# Refining a Minibinder Against a Bacterial Methyltransferase

The target is 3-demethylubiquinone-9 3-methyltransferase from the unclassified Parcubacteria group.

Target sequence: MKPELFLSLRQKIILVGGDHHARDLSEVAYKYLKKQGLNVKMVTYNEKLYDYIHQANLVAKKVSANPGKYCGIVGCNNGFGVTTVCNKYPSVYAVRCDNQQQARKARIINYSNVLTFGASFQNEQKIKKIIDLWLCTDFELSKKNTSRLKRLFKIEQKLNKSFRH

Starting binder, the first parent: SKEELVKKARERAEKAIDEFIAEGFVNAFDVMFVGMLIFLPENLEKELVEFLEEFLKSEKFKKYMSEDEQEIFKELYEKLKKIVEES

The two are predicted to dock like this:
Amino acid sequence: MKPELFLSLRQKIILVGGDHHARDLSEVAYKYLKKQGLNVKMVTYNEKLYDYIHQANLVAKKVSANPGKYCGIVGCNNGFGVTTVCNKYPSVYAVRCDNQQQARKARIINYSNVLTFGASFQNEQKIKKIIDLWLCTDFELSKKNTSRLKRLFKIEQKLNKSFRH
Amino acid sequence: SKEELVKKARERAEKAIDEFIAEGFVNAFDVMFVGMLIFLPENLEKELVEFLEEFLKSEKFKKYMSEDEQEIFKELYEKLKKIVEES
Repeated sequence: MKPELFLSLRQKIILVGGDHHARDLSEVAYKYLKKQGLNVKMVTYNEKLYDYIHQANLVAKKVSANPGKYCGIVGCNNGFGVTTVCNKYPSVYAVRCDNQQQARKARIINYSNVLTFGASFQNEQKIKKIIDLWLCTDFELSKKNTSRLKRLFKIEQKLNKSFRH
Repeated sequence: SKEELVKKARERAEKAIDEFIAEGFVNAFDVMFVGMLIFLPENLEKELVEFLEEFLKSEKFKKYMSEDEQEIFKELYEKLKKIVEES
């Protein structure tokens, strides 16, 4: 069985963002994925939409609204801020990845649909390898992972009901 | 009532699949994942398996999922069915 046949993220529109610290590496990611023929788009970046909060919101809002259509890659200086912001959105499962092993586990265990990174911990070669492994890995359907996802989804459902009031 | 919960879960899941179809992004892992997202919080594991079995027999499955995605989905369905049966 060819591994590329399980690449659900590669079928989506990949939204790429990054603040002024991560902009250069986010553009590297964009060009790298574009060269592979993937459907990738940079979110808007300008003098009003430049910080990690705006960049994370632009990505996470779309992924949250249609996680079947979108996934995301977003960076800031250390990756903590964009991860925090992205995970405020329902149906967004952002995981910060420093290395290939973390990218693999983010997919296998958490079905991460947003990859986050810290520009201060990355370079062009490392980010490309992290992205490759993140895109080529799907989650492991097992009793353990299913049970954990069930508990997570119950928390998410309960919190969403609370916000609607 | 459980019957009302199942009806709502099925309606939500059908709507999500129809949205995937409308956007042209129907893949096996996303269908499985959205099914789990909707049914598992309500403790509807058996009803999830039944819904997915109906889906893999449906015209939507045949028409909108590639042969490769169909094979992947059948493998995921069998894994989930076994997990639920062992619970």

The structures and outcomes below are all computed, taken from how a model rates each interface; none is measured.

## Helix 5 beside L141 and K143

Round 1 makes two changes in the binder's helix 5, I83M and E86R. The pair is expected to be a much weaker binder, so the parent stays. In the parent, I83 packs against the target's L141, S142 and K143, while E86 only grazes K143. With both changes the model finds no placement it trusts, leaving no new contacts to read. One plausible reason is charge: R86 brings a positive side chain near the positive K143. The pair cannot show how much I83M matters.

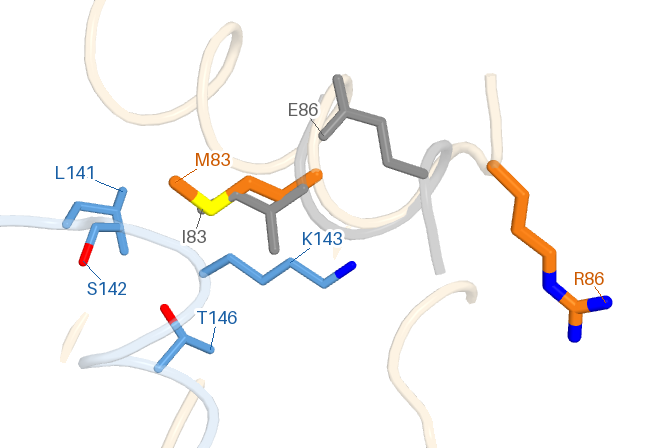
Binder change I83M with E86R, laid onto the earlier design's pose, near target residues L141, S142, K143 and T146; old side chains are gray, new ones orange and target residues blue. Throughout, dashed lines are the polar contacts of just the one model drawn; the text counts only contacts that most of the models share.

## Helices 1 to 3 and the target's lysines

Round 2 combines E23D in helix 1 with L37F in helix 2. It ranks far lower in silico, and the parent is kept. E23 forms a salt bridge with the target's K69, and L37 packs on F153. D23 keeps the negative charge on a shorter side chain, while F37 is bulkier than leucine. The extra bulk may fit poorly, but the variant has no reliable modelled pose, so the contacts cannot settle it.

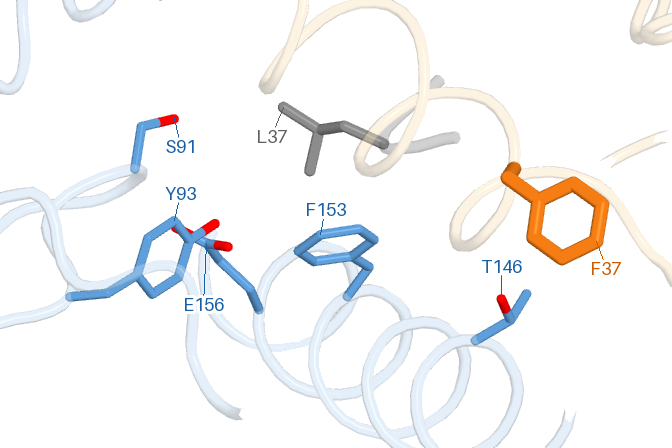
Binder change L37F, laid onto the earlier design's pose, near target residues S91, Y93, F153 and E156.

Round 3 makes a single change in helix 3, E45K. The modelled interaction gets much weaker, and the parent is unchanged. E45 forms a salt bridge with the target's K150. Lysine reverses the charge, so two positive side chains would face each other, which probably explains the loss. The model offers no dependable pose for the variant.

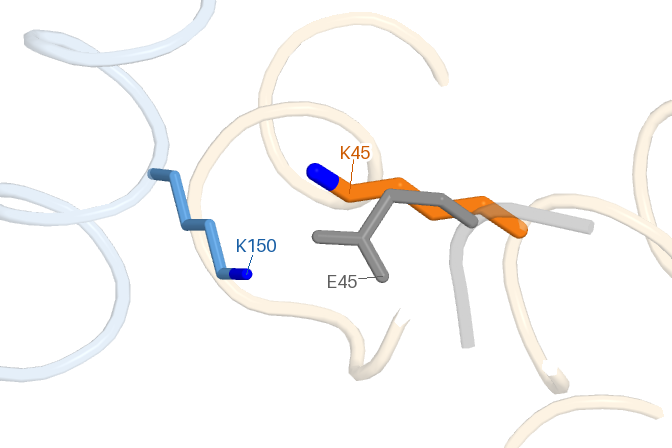
Binder change E45K, laid onto the earlier design's pose, near target residue K150.

## Position 33 and the target's aromatic residues

Round 4 pairs F33K with L40Y, both in helix 2. The result underperforms the parent by a wide margin in silico and is dropped. F33 sits among the target's Y93, Y111, L149 and F153, while L40 packs on K150. A charged lysine is likely a poor match for that largely greasy, aromatic setting. No confident placement emerges, and the share owed to L40Y stays unknown.

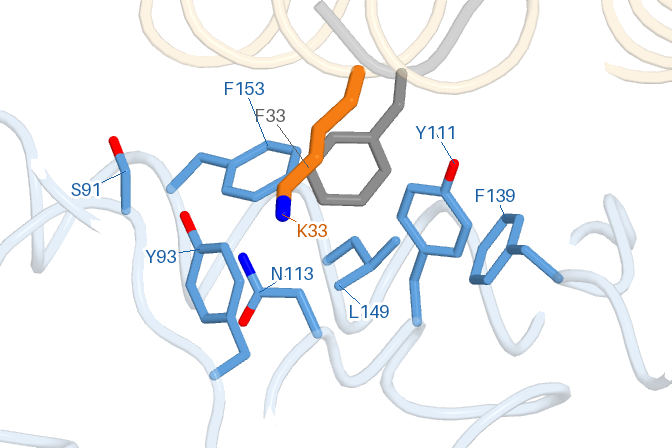
Binder change F33K near target residues Y93, Y111, L149 and F153.

Round 5 returns to the same position with F33L, joined by D68E in helix 5. This version ranks lower in silico, though the drop is less severe than in the rounds before, and the parent stays. L33 keeps only Y111 of the four residues that F33 touches. Leucine is smaller and has no aromatic ring, which may account for the thinner packing. E68 gains a contact with the target's L5, but that does not rescue the pair.

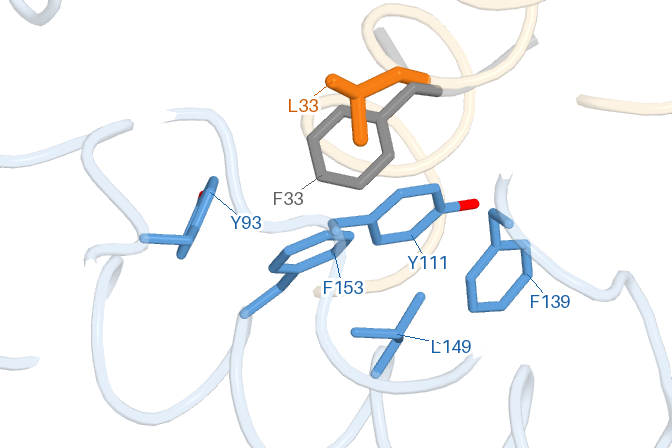
Binder change F33L near target residues Y93, Y111, L149 and F153.

## Position 37 and the neighboring charged contacts

Round 6 makes the changes L37R in helix 2 and I72K in helix 5. The pair is expected to be a far stronger binder and becomes the new parent. L37 packs only on F153. R37 keeps that contact, adds hydrogen bonds to the target's S91 and Y93, and forms a salt bridge with E156. Meanwhile, K72 gives up I72's packing on L5, and L80 gains a contact with L141. The new charge pairing at position 37 is a likely contributor, but the two changes are not separated.

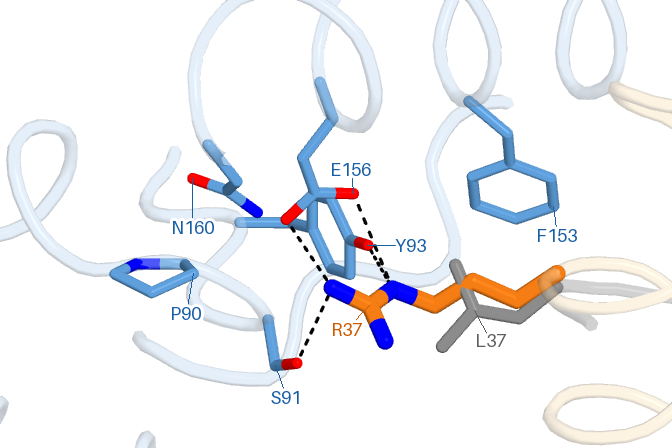
Binder change L37R near target residues S91, Y93, F153 and E156.

Round 7 tests R37K alone. It ranks about level with the parent in silico, so R37 is retained. K37 keeps the hydrogen bonds to S91 and Y93, the packing on F153 and the salt bridge with E156; only the packing on S91 goes. Both side chains are long and positively charged, which probably explains the similar result.

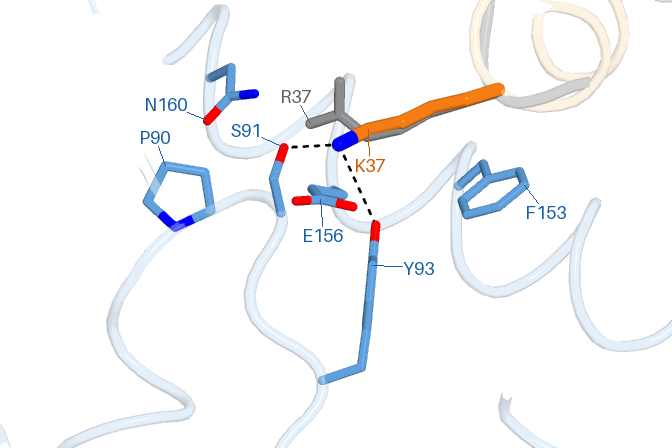
Binder change R37K near target residues S91, Y93, F153 and E156.

Round 8 joins E23W in helix 1 with E45Q in helix 3. The combination is predicted to bind much more weakly, and the parent holds. Before the changes, E23 bridges to K69 and E45 to K150. Q45 is neutral and cannot form that salt bridge, a probable part of the loss. W23 is also much larger than glutamate, but with no trusted pose the two effects cannot be told apart.

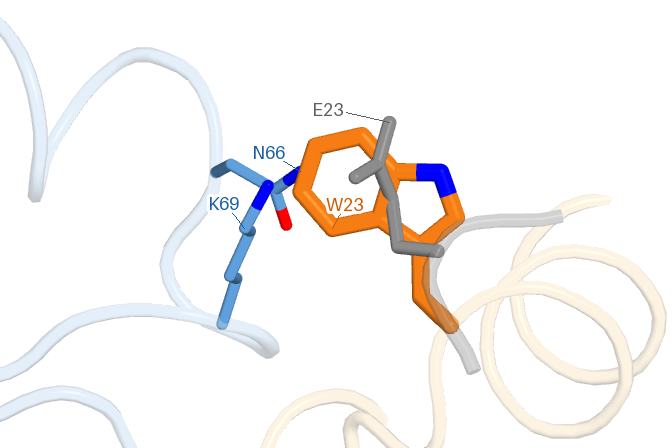
Binder change E23W, laid onto the earlier design's pose, near target residues N66 and K69.

Round 9 brings R37T in helix 2 and K79Y in helix 5. It ranks far below the parent in silico and is not carried forward. T37 still packs on F153 but loses the hydrogen bonds to S91 and Y93 and the salt bridge with E156. Y79 keeps the packing on L141 that K79 has. Threonine is short and uncharged, so the lost polar contacts are the likelier cause, though K79Y may also contribute.

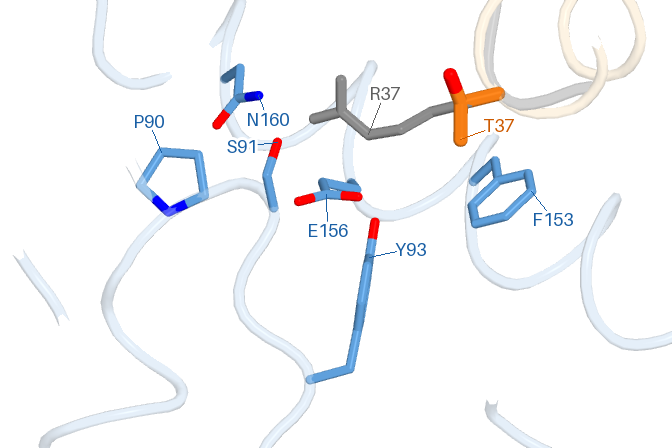
Binder change R37T near target residues S91, Y93, F153 and E156.

Round 10 changes E23S in helix 1 and N43D in the loop after helix 2. The modelled interaction gets stronger, and this design becomes the parent. S23 still packs on K69 but gives up the salt bridge. N43 hydrogen-bonds to the target's K150 and K154, whereas D43 forms salt bridges with both. Adding a negative charge beside two lysines probably helps, although the contribution of E23S remains open.

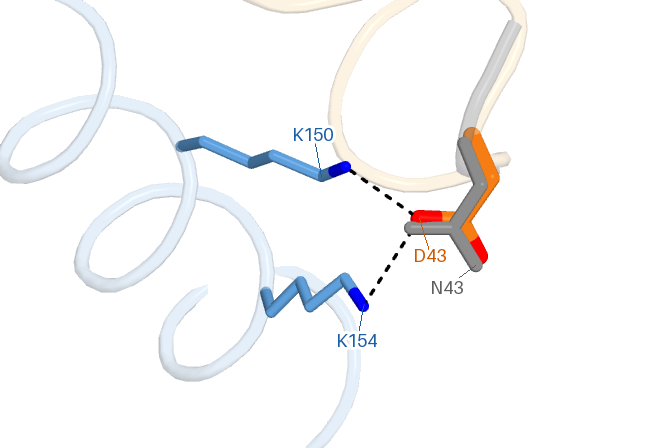
Binder change N43D near target residues K150 and K154.

## The start of helix 2 and the loop before it

Round 11 pairs S23D in helix 1 with F29H at the start of helix 2. The outcome is roughly a tie in silico, and the parent stays. D23 packs on K69 as S23 does, and H29 keeps F29's contacts with Y111, D138 and F139. Histidine is also aromatic, which may be why the packing survives. Small contact shifts elsewhere, some gained and one lost, bring no clear net change.

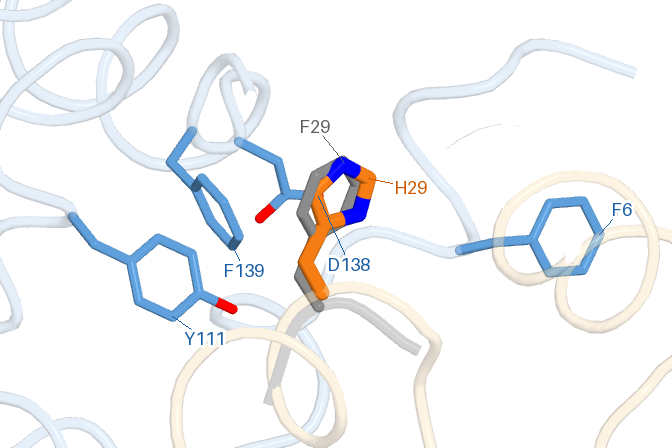
Binder change F29H near target residues F6, Y111, D138 and F139.

Round 12 makes N27W in the loop before helix 2 and D30S within the helix. The pair is expected to be a far weaker binder, and the parent remains. N27 packs on the target's S8. D30 forms a salt bridge with K12 and hydrogen-bonds to Y111 through both its side chain and its backbone. Serine has no charge to pair with K12, a probable part of the loss. The bulky W27 may matter too, but the model gives no firm pose to examine.

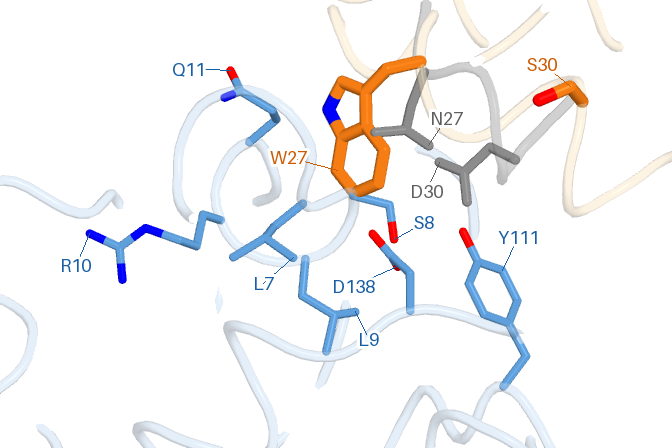
Binder changes D30S and N27W, laid onto the earlier design's pose, near target residues S8, Q11, Y111 and D138.

## Helix 2 from position 34 to position 41

Round 13 combines V34S and R37Y. It underperforms heavily in silico, leaving the parent in place. In the parent, V34 packs on the target's H165, and R37 reaches S91, Y93, E156 and F153, with further contacts at F163 and H165. Tyrosine lacks arginine's positive charge and so cannot form the salt bridge with E156, which likely hurts. The pose is not reliable, and the effect of V34S is not isolated.

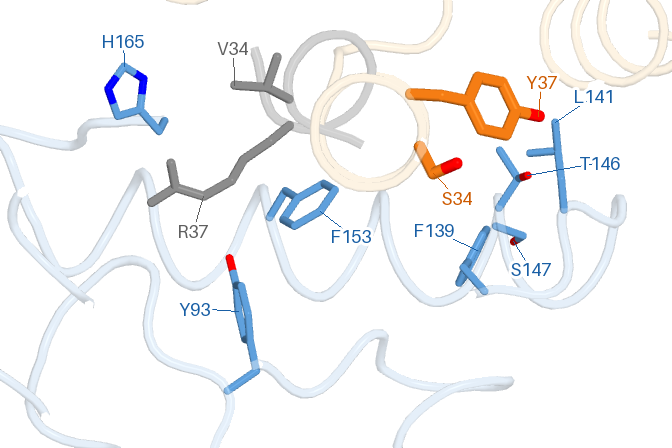
Binder changes R37Y and V34S, laid onto the earlier design's pose, near target residues Y93, F153 and H165.

Round 14 makes one change, V34H. It outperforms the parent in silico and takes its place. H34 packs on the target's P67 rather than on H165. Because the change is made alone, the predicted gain belongs to it, but exchanging one packing partner for another does not explain why it helps.

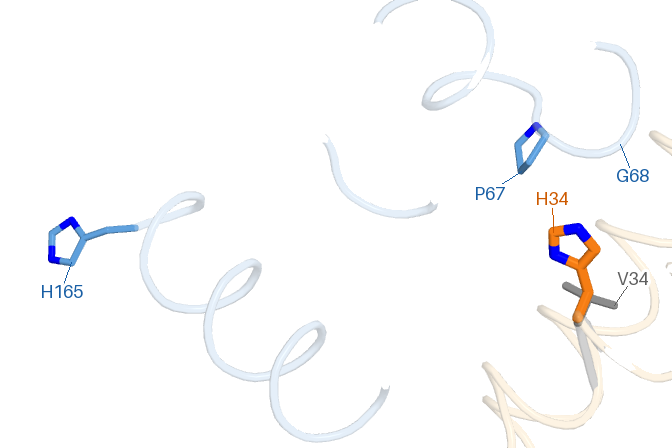
Binder change V34H near target residues P67, G68 and H165.

Round 15 tries P41A near the end of helix 2 with E69D in helix 5. There is no clear predicted difference, so the parent is kept. A41 still packs on F153 but trades K154 for Q157. D69 picks up F6, and M32 and F33 each gain F139. Keeping the F153 contact may help A41 hold level, yet the added contacts bring no visible benefit.

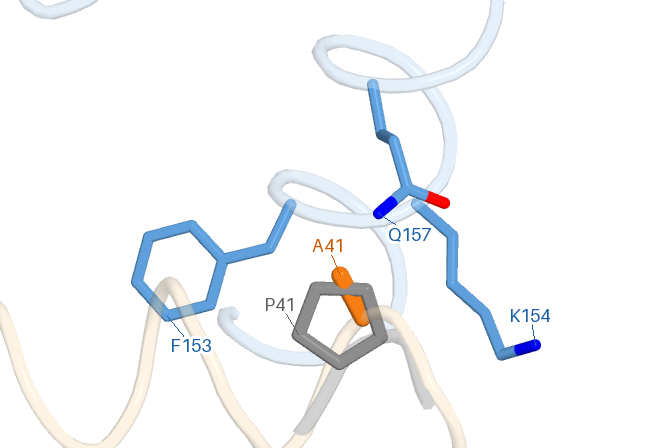
Binder change P41A near target residues F153, K154 and Q157.

Round 16 pairs R37V with E86Q in helix 5. The modelled interaction becomes far weaker, and the parent stands. V37 holds on to F153 but loses S91, Y93 and the salt bridge with E156. Q86, like E86, makes only a marginal contact with K143. The loss of charge and polar contacts at position 37 is the likelier reason, though some contacts elsewhere shift as well.

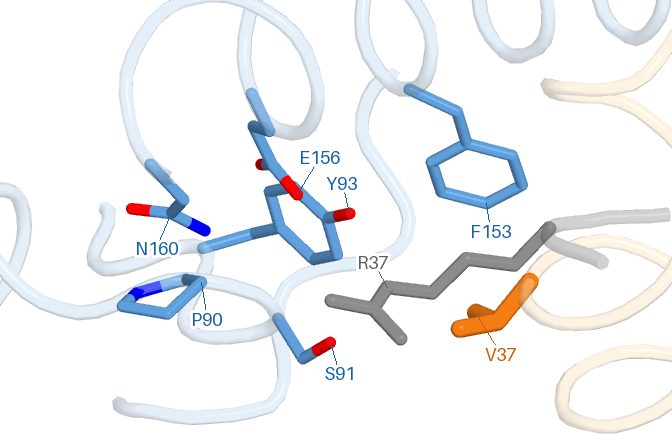
Binder change R37V near target residues S91, Y93, F153 and E156.

## Position 33 and the loop at position 25

Round 17 changes F25L in the loop before helix 2 and F33Y within the helix. It ranks far lower in silico, and the parent is retained. L25 packs on Q11, K12 and K69, more residues than F25 touches. Y33, however, keeps Y111 and F153 but loses Y93 and L149, and D30's backbone hydrogen bond to Y111 disappears. Tyrosine's added polar group may suit this greasy setting poorly, but F25L could share the blame.

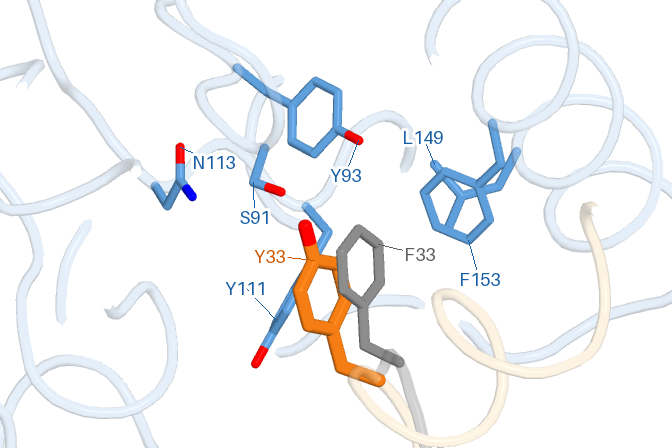
Binder change F33Y near target residues Y93, Y111, L149 and F153.

The best design overall is the parent from round 14, carrying E23S, V34H, L37R, N43D and I72K. It is predicted to be a far stronger binder than the starting design.

Final binder: SKEELVKKARERAEKAIDEFIASGFVNAFDVMFHGMRIFLPEDLEKELVEFLEEFLKSEKFKKYMSEDEQEKFKELYEKLKKIVEES

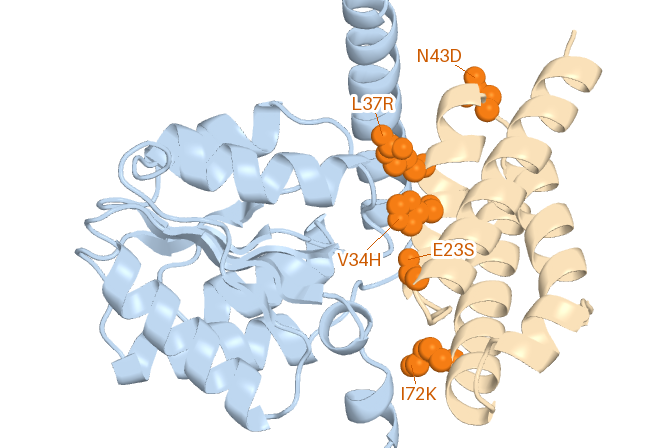
The whole final complex, with the target in pale blue, the binder in pale orange and the side chains that differ from the start as orange spheres.

## What this target wants from a binder

Helix 2 carries much of the modelled interface. At position 37 the predictions favor a long, positively charged side chain: arginine and lysine rank alike, and both reach S91, Y93 and E156. The leucine, phenylalanine, tyrosine, threonine and valine versions all rank lower, though each of those comparisons includes a second change.

At position 33 they favor phenylalanine among Y93, Y111, L149 and F153. Lysine, leucine and tyrosine all rank lower there, again always with a partner change. Position 34 favors histidine over valine, the clearest single gain, even though its cause is uncertain.

Near K150 and K154, negative charge looks useful. Glutamate at position 45 is the safer choice, since lysine alone is predicted to be much worse, and aspartate at 43 appears in a better-ranked pair. Position 23, near K69, is less strict: serine appears in that same pair, and aspartate later holds level alongside F29H. D30, which pairs with K12, is also worth keeping, although its only test includes N27W.

Around L141, the final model uses mostly greasy side chains from helices 2 and 5, including M32, M36, L76, L80 and I83. What the predictions advise against is positive charge facing the target's lysines, loss of the charged group at position 37, and replacement of F33.